The surface covered by this nanobody was a patch of helices and adjoining loops on a MerR family transcriptional regulator from Gammaproteobacteria. It presented a tryptophan, a phenylalanine and several leucines among polar and charged side chains.

Target sequence: MPTQKTEPAPPIPDKRYFTIGEVASLCGLKPHVLRYWEQEFEQLQPVKRRGNRRYYQRQDVLLVRQLCHLLYEQGFTIAGARQWLDGEQADDDNQRSQQLIRQTISELEQLLVTLKSV

Starting nanobody: QVKLQQSGGGLVQPGGSLRLSCAASESIASMDKLGWYRQAPGNQRELVATIFKLGYPKYADSVKGRFTISRDNAKNTVYLQMNNLEPGDTAVYYCNLVRLLPGGRVNSYWGQGTQVTVSS

Here is the predicted structure of the unmutated complex.
Amino acid sequence: MPTQKTEPAPPIPDKRYFTIGEVASLCGLKPHVLRYWEQEFEQLQPVKRRGNRRYYQRQDVLLVRQLCHLLYEQGFTIAGARQWLDGEQADDDNQRSQQLIRQTISELEQLLVTLKSV
Amino acid sequence: QVKLQQSGGGLVQPGGSLRLSCAASESIASMDKLGWYRQAPGNQRELVATIFKLGYPKYADSVKGRFTISRDNAKNTVYLQMNNLEPGDTAVYYCNLVRLLPGGRVNSYWGQGTQVTVSS
Repeated sequence: MPTQKTEPAPPIPDKRYFTIGEVASLCGLKPHVLRYWEQEFEQLQPVKRRGNRRYYQRQDVLLVRQLCHLLYEQGFTIAGARQWLDGEQADDDNQRSQQLIRQTISELEQLLVTLKSV
Repeated sequence: QVKLQQSGGGLVQPGGSLRLSCAASESIASMDKLGWYRQAPGNQRELVATIFKLGYPKYADSVKGRFTISRDNAKNTVYLQMNNLEPGDTAVYYCNLVRLLPGGRVNSYWGQGTQVTVSS
């Protein structure tokens, strides 16, 4: 994203259903990105209606905007964004500390292996 | 250091309503996640509702359609509107605010807890 205006995102129209093209336009995306995200994010579940077309609800537009923020502005991976959106607030001292300790041990072991190899 | 002050709990009959408030000592506009959790005696804390920075809300299946999370950035306050309360909603409710930091780290802030009791 080379240059982004500071204007706020356009208001979401007061309607129940949105086509894939409308959501793409509201969020500054191409429709094929939305189809890809449907496969990666289970929270993004369009309703299929007459004619087998994909329709999103207002809440889905908000989700897509949140995904744009995470993936394009905050640098999340798809897996990281999924974990963030799933939102379990485990006590961060137990799970996060153990992950950091294990990661630190793994890095030290890799360094030791490197120092021993010639 | 963000301090969170909760209010609005209490005793209510089944079918009743309560609104929980969580006032922050600093701006909540910069927070990346705002949420409510609850813990009944003998149980682990569970997610009730989350609202993300850009307005997307997420709810536990057990409260969908009955609870609504919202925020008022001008008052630095997060709300949980609880309607059609059931005895199973009895718990201590905690608000939680999360800020992303550079490098993938987070600051996580918790309120003191508010008792909600649903009893006939």

All structures and outcomes here reflect how a structure prediction model saw the interface, and none was measured in a laboratory. Numbering is sequential along each chain and follows no antibody scheme. Every replacement was made in the working design, meaning the best nanobody so far.

The first mutant was Lys33Arg/Arg105Leu. Lys33, in CDR1, lay against target Trp84, while Arg105, in CDR3, only grazed target Arg96. Predicted affinity rose, and both replacements entered the working design. Arg33 kept the tryptophan contact and hydrogen-bonded to the target backbone at Trp84, Gly87 and Glu88, whereas Leu105 found no lasting partner. A guanidinium group can reach several carbonyls at once, which suggested an explanation, although neither replacement was tested alone.

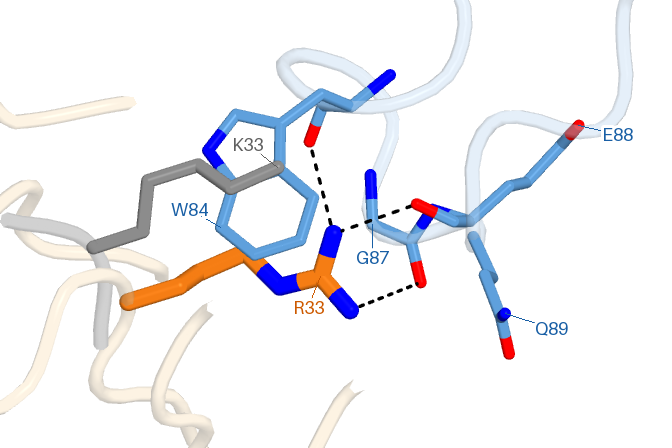
Lys33Arg beside target Trp84, Gly87, Glu88 and Gln89, with the old side chain gray, the new one orange and target residues blue. Only one of the repeated predictions is pictured each time, with dashes for its possible hydrogen bonds; the discussion ignores those that don't recur across predictions.

Phe52Asp/Pro102His altered a CDR2 ring that rested on target Gln66, Trp84 and Leu85, together with a CDR3 proline that had no stable contact. The predicted loss was large. The nanobody could no longer be placed reliably, probably because a short carboxylate could not cover the nonpolar surface beneath the ring, though His102 may have contributed.

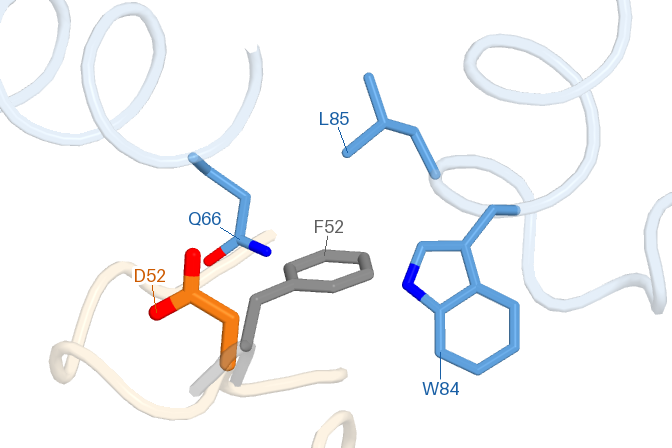
Phe52Asp, overlaid on the earlier pose, with target Gln66, Trp84 and Leu85.

Leu100Tyr changed a CDR3 leucine seated against target Gln74, Phe76 and Trp84. It was predicted to destabilize the complex severely. No dependable binding geometry emerged, so the cause was uncertain, but a longer, rigid phenol may not have fitted between the target's aromatic rings.

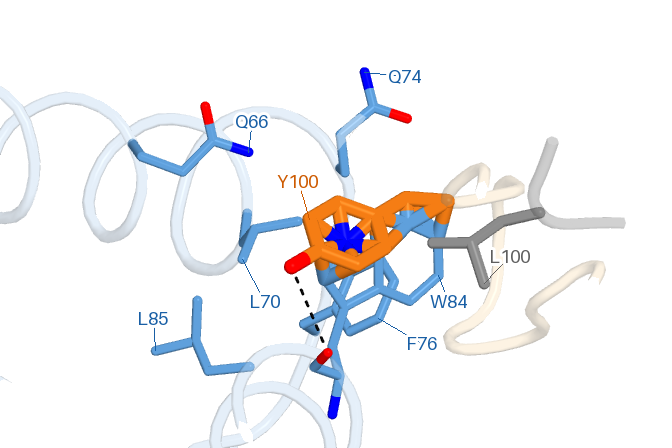
Leu100Tyr among target residues including Gln74, Phe76 and Trp84.

In Val106Thr, the original CDR3 valine merely brushed target Trp84 and Gln89. The replacement was predicted to be neutral and was not kept. Threonine, similar in shape, still brushed Trp84, and its hydroxyl apparently mattered little at this edge.

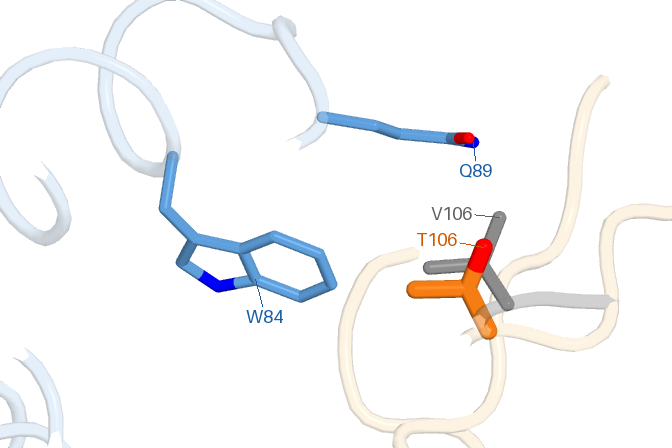
Val106Thr near target Trp84 and Gln89.

Phe52Tyr added a hydroxyl to the ring lying on target Gln66, Trp84 and Leu85. Predicted affinity fell sharply. Tyrosine retained those contacts and even hydrogen-bonded to the backbone of Trp84 and Leu85, so the contacts did not explain the loss. Burying the hydroxyl may have cost more, in strain or lost hydration, than the bonds repaid.

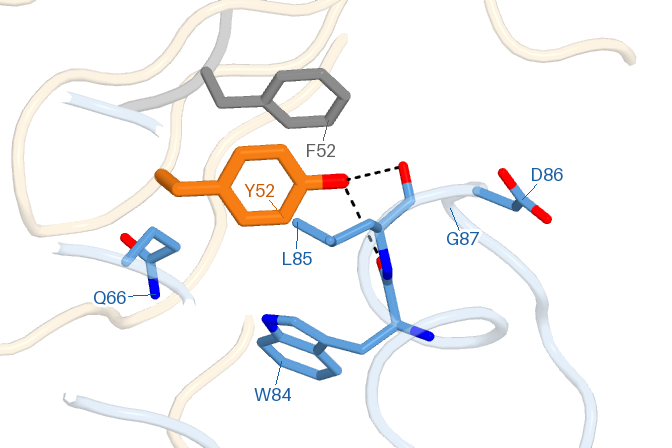
Phe52Tyr with target Gln66 and Trp84 through Gly87.

Tyr56His/Pro102Leu replaced a CDR2 tyrosine that covered target Leu62, Leu63 and Leu85, along with the unengaged proline. The pair was predicted to be strongly deleterious, and the model settled on no clear arrangement. A smaller, more polar imidazole plausibly suited the leucines poorly, but an effect of losing the proline could not be excluded.

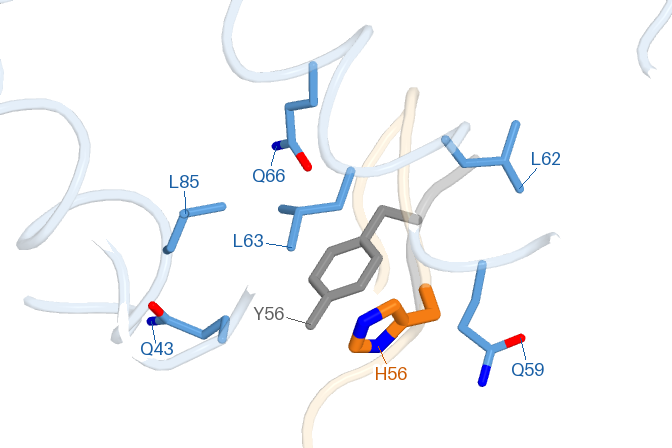
Tyr56His facing target residues including Leu62, Leu63 and Leu85.

Phe52Asp/Gly103Asp combined a change to the ring on target Gln66, Trp84 and Leu85 with one to a CDR3 glycine that skimmed target Gln99. A large predicted loss followed, with no trustworthy placement of the nanobody. Neither Asp52 mutant isolated that replacement, but their shared outcome pointed to a need for the ring.

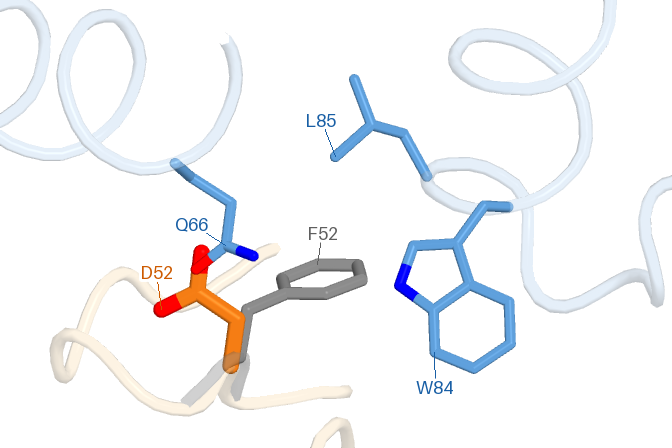
Phe52Asp from this mutant, superimposed on the earlier pose, with target Gln66, Trp84 and Leu85.

Leu100Gly removed the side chain that met target Gln74, Phe76 and Trp84. Predicted affinity fell. Glycine made no persistent contact, and closer packing of binder Val106 on Trp84 did not compensate. Taken with the tyrosine result, this suggested a site suited to a medium-sized nonpolar group.

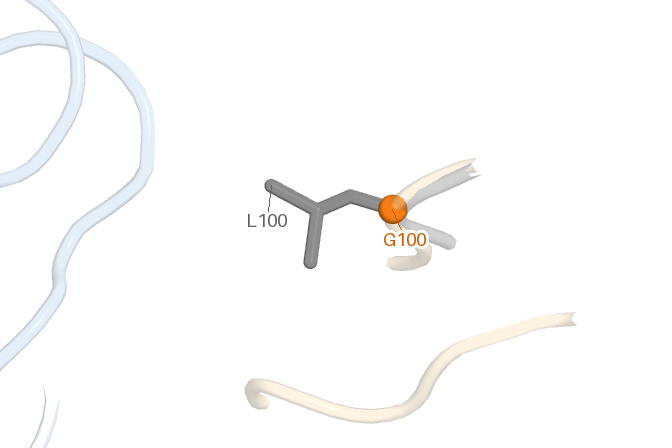
Leu100Gly, with the old binder overlaid on the new pose and no target residue near enough to draw.

In Val98Ser/Gly103Ala, both in CDR3, the valine had leaned on target Trp84 and the glycine had scarcely reached target Gln99. The mutant was predicted to destabilize the complex. Ser98 still met Trp84, but the nanobody shifted, gaining contacts with target Leu70 and Gln74 while binder Arg33 and Leu54 lost hydrogen bonds to target Gly87 and Gln66, respectively. Either a more polar position 98 or a less flexible position 103 could have caused the movement.

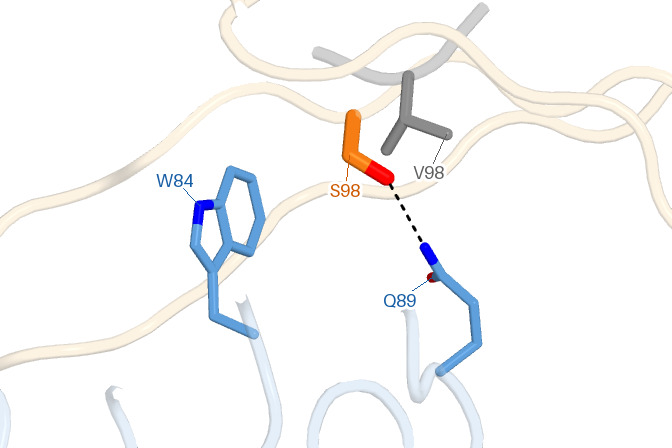
Val98Ser beside target Trp84 and Gln89.

Leu54Asp changed a CDR2 residue whose side chain lay along target Arg65 and His69 and whose backbone hydrogen-bonded to target Gln66. Predicted affinity fell steeply, and the complex was no longer well defined. Despite the nearby arginine, the site perhaps could not repay the cost of stripping water from a carboxylate.

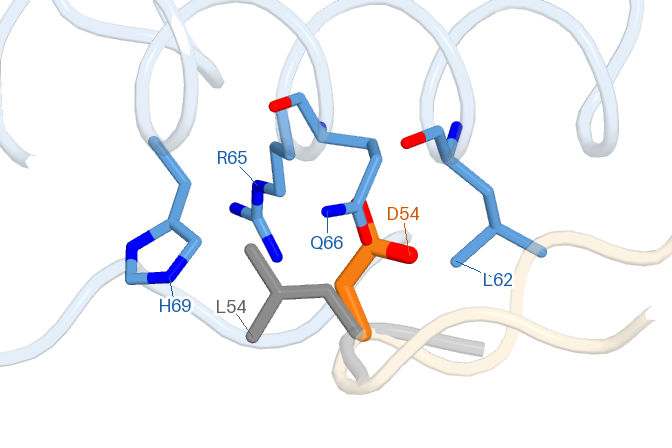
Leu54Asp, placed on the earlier pose, with target Leu62, Arg65, Gln66 and His69.

Pro57Ile replaced a CDR2 proline that touched target Gln59. It brought a predicted gain and joined the working design. The Ile57 backbone hydrogen-bonded to Gln59, and binder Lys58 gained a hydrogen bond to the backbone of target Leu85. Removing proline frees an amide NH and relaxes the chain, which may have let this segment settle more favorably.

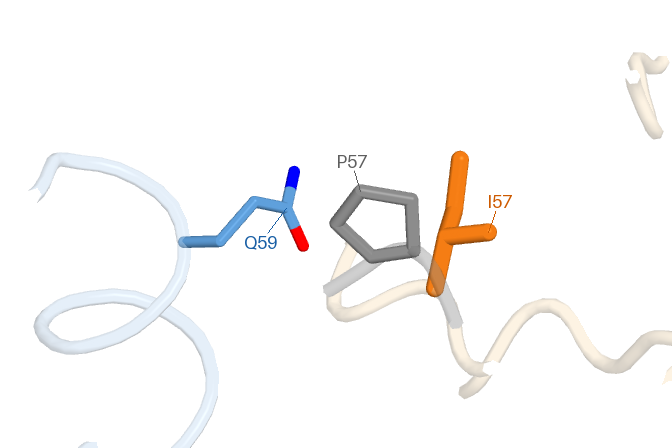
Pro57Ile next to target Gln59.

Asp32Gln removed the charge from a CDR1 residue resting against target Trp84. The change was predicted to be deleterious. Gln32 added a hydrogen bond to target His69, but the nanobody moved, losing hydrogen bonds to target Gly87 and Gln89 and the salt bridge from binder Arg45 to target Asp91. The local gain seemed to be outweighed by these losses.

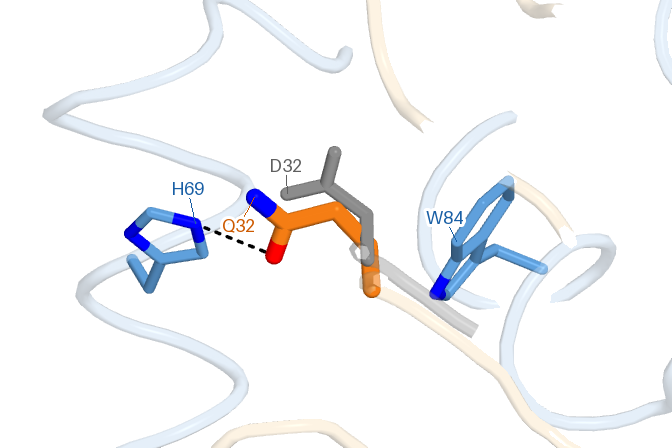
Asp32Gln with target His69 and Trp84.

Leu54Thr put a smaller, polar residue in place of the leucine on target Arg65 and His69. Predicted affinity held about level, and leucine stayed. Thr54 packed against target Arg65 and Gln66 and hydrogen-bonded to Gln66 and the Leu62 backbone, while contacts elsewhere with target Gln43 and Gln89 lapsed. The site thus appeared to accept an uncharged polar group far more readily than aspartate.

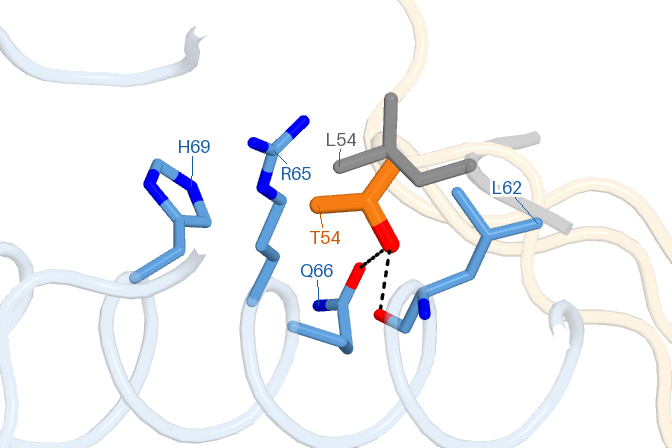
Leu54Thr among target Leu62, Arg65, Gln66 and His69.

Gly55Leu/Ser108Gly involved a CDR2 glycine at the fringe of target Gln59 and Leu62 and a CDR3 serine hydrogen-bonded to the backbone of target Ala90. The pair was predicted to be neutral and was set aside. Leu55 reached Leu62, and binder Asn96 and Asn107 engaged target Ala90 and Asp92, possibly offsetting the loss of the serine's bond and the Asp91 salt bridge.

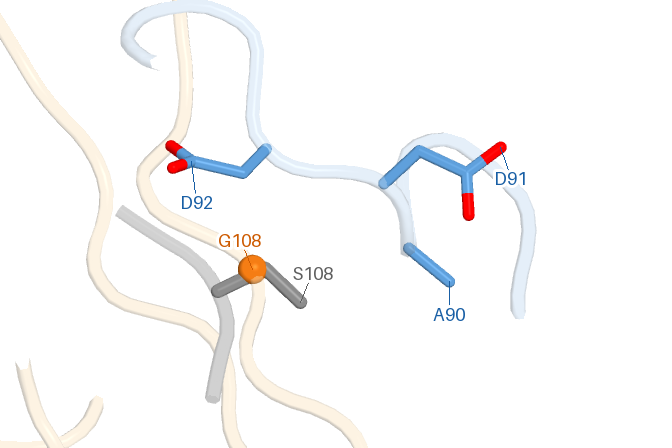
Ser108Gly near target Ala90, Asp91 and Asp92.

Tyr56Phe took the hydroxyl off the ring covering target Leu62, Leu63 and Leu85. There was no appreciable predicted gain or loss, so tyrosine remained. Phenylalanine covered the same leucines and also touched target Gln59, implying that the ring did most of the work.

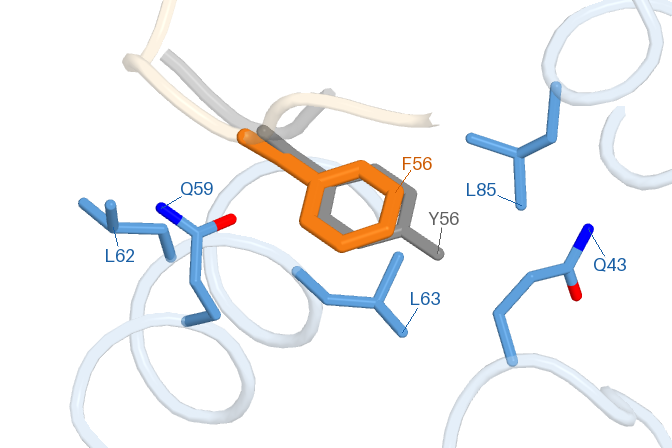
Tyr56Phe with target Gln43, Gln59, Leu62, Leu63 and Leu85.

Asp32Glu/Leu105Pro lengthened the acid lying on target Trp84 and replaced a leucine in marginal contact with target Asp93. Predicted affinity was essentially unchanged, and neither replacement was adopted. Like glutamine, Glu32 hydrogen-bonded to target His69, and some outlying contacts were lost. Its milder outcome hinted that negative charge was useful here, though Pro105 clouded the comparison.

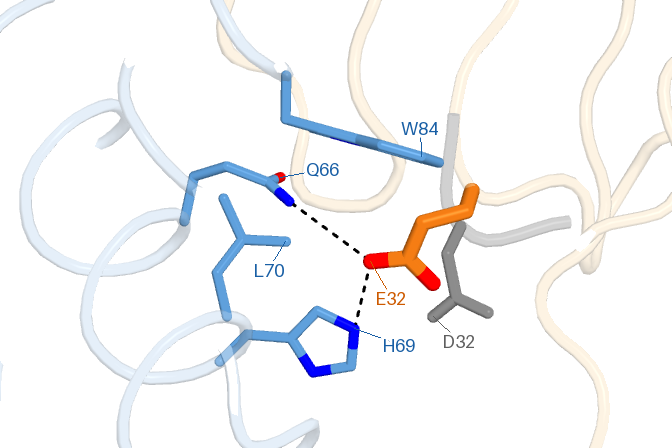
Asp32Glu beside target Gln66, His69, Leu70 and Trp84.

Gly104Leu/Leu105Arg changed CDR3 neighbors, the first bonded through its backbone to target Gln89 and the second just reaching target Asp93. The predicted effect was negligible, and the working design stood. Leu104 packed against target Phe76 and Gln95 while Arg105 stayed free, and this packing may have balanced contacts lost with target Gln89, Ala90 and Asp91.

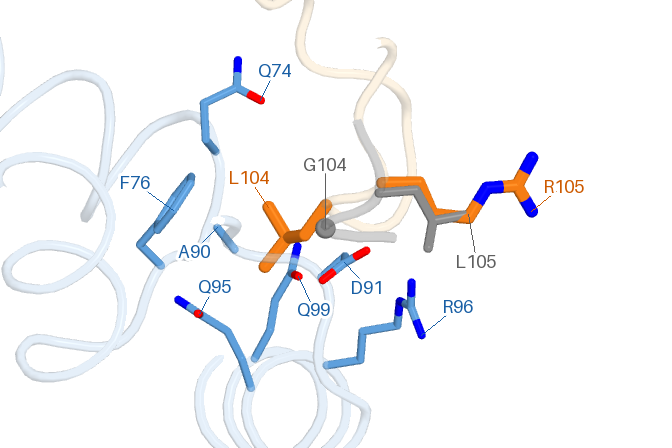
Gly104Leu/Leu105Arg, with the old binder overlaid on the new pose, near target residues including Phe76, Gln95 and Arg96.

Tyr56Ile substituted a branched aliphatic group for the ring on target Leu62, Leu63 and Leu85. It was predicted to destabilize the complex greatly. Ile56 met Leu62, Leu63 and Gln66 but no longer Leu85, and the nanobody shifted, losing polar contacts with target Gln66, Gly87 and Asp91. Hydrophobicity without the ring's reach seemed insufficient.

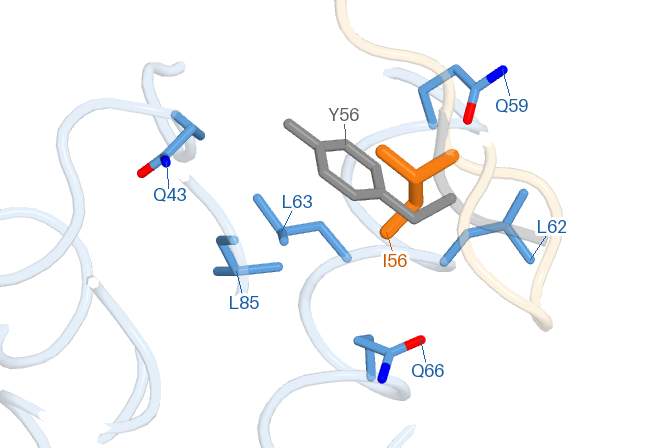
Tyr56Ile with target residues including Leu62, Leu63, Gln66 and Leu85.

Tyr56Arg put a long, charged side chain where the tyrosine spanned the same target leucines. The result was a large predicted loss. Arg56 held only Leu63, and the displaced nanobody gave up the same polar contacts. All the variants at this position were consistent with a need for a broad, largely nonpolar ring.

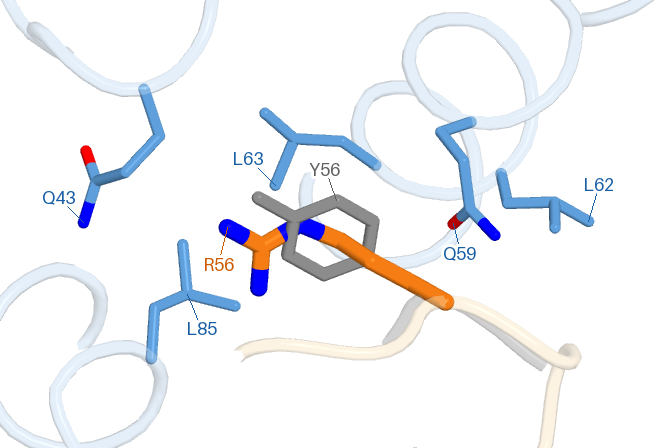
Tyr56Arg facing target Gln43, Gln59, Leu62, Leu63 and Leu85.

The best design overall was Lys33Arg/Pro57Ile/Arg105Leu, which had a confidently modelled interface and a large predicted gain in affinity over the start.

Final nanobody: QVKLQQSGGGLVQPGGSLRLSCAASESIASMDRLGWYRQAPGNQRELVATIFKLGYIKYADSVKGRFTISRDNAKNTVYLQMNNLEPGDTAVYYCNLVRLLPGGLVNSYWGQGTQVTVSS

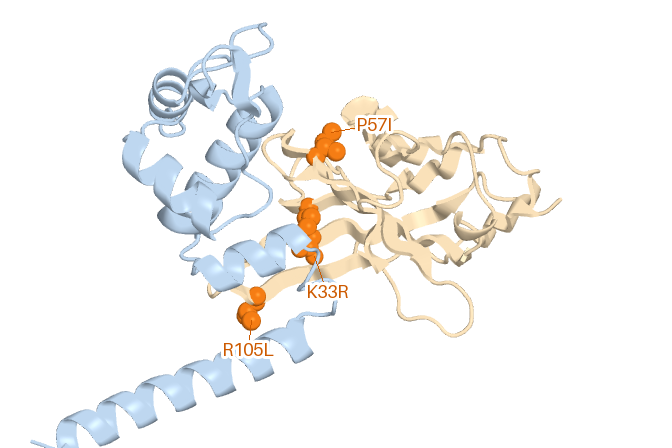
The final complex, with the target pale blue, the binder pale orange and the side chains that differ from the start as orange spheres.

The predictions favored a binder that closely fitted the target's nonpolar surface: phenylalanine at position 52 on target Trp84 and Leu85, tyrosine or phenylalanine at 56 across the leucines, leucine at 100 against target Phe76 and Trp84, and probably valine at 98. Around this core they favored hydrogen bonds, apparently from arginine at 33 to the target backbone between Trp84 and Gln89, and from the backbone of isoleucine at 57 to target Gln59. Binder position 54 accepted leucine or threonine, position 32 seemed to prefer an acid, and positions 104 to 106 tolerated the changes tried.

They disfavored aspartate at binder position 54 and probably at 52, an added hydroxyl at 52, loss of the six-membered ring at 56, and a much larger or smaller residue at 100. A new hydrogen bond did not by itself bring a predicted gain, and had to be weighed against the fit of the core and the contacts lost elsewhere.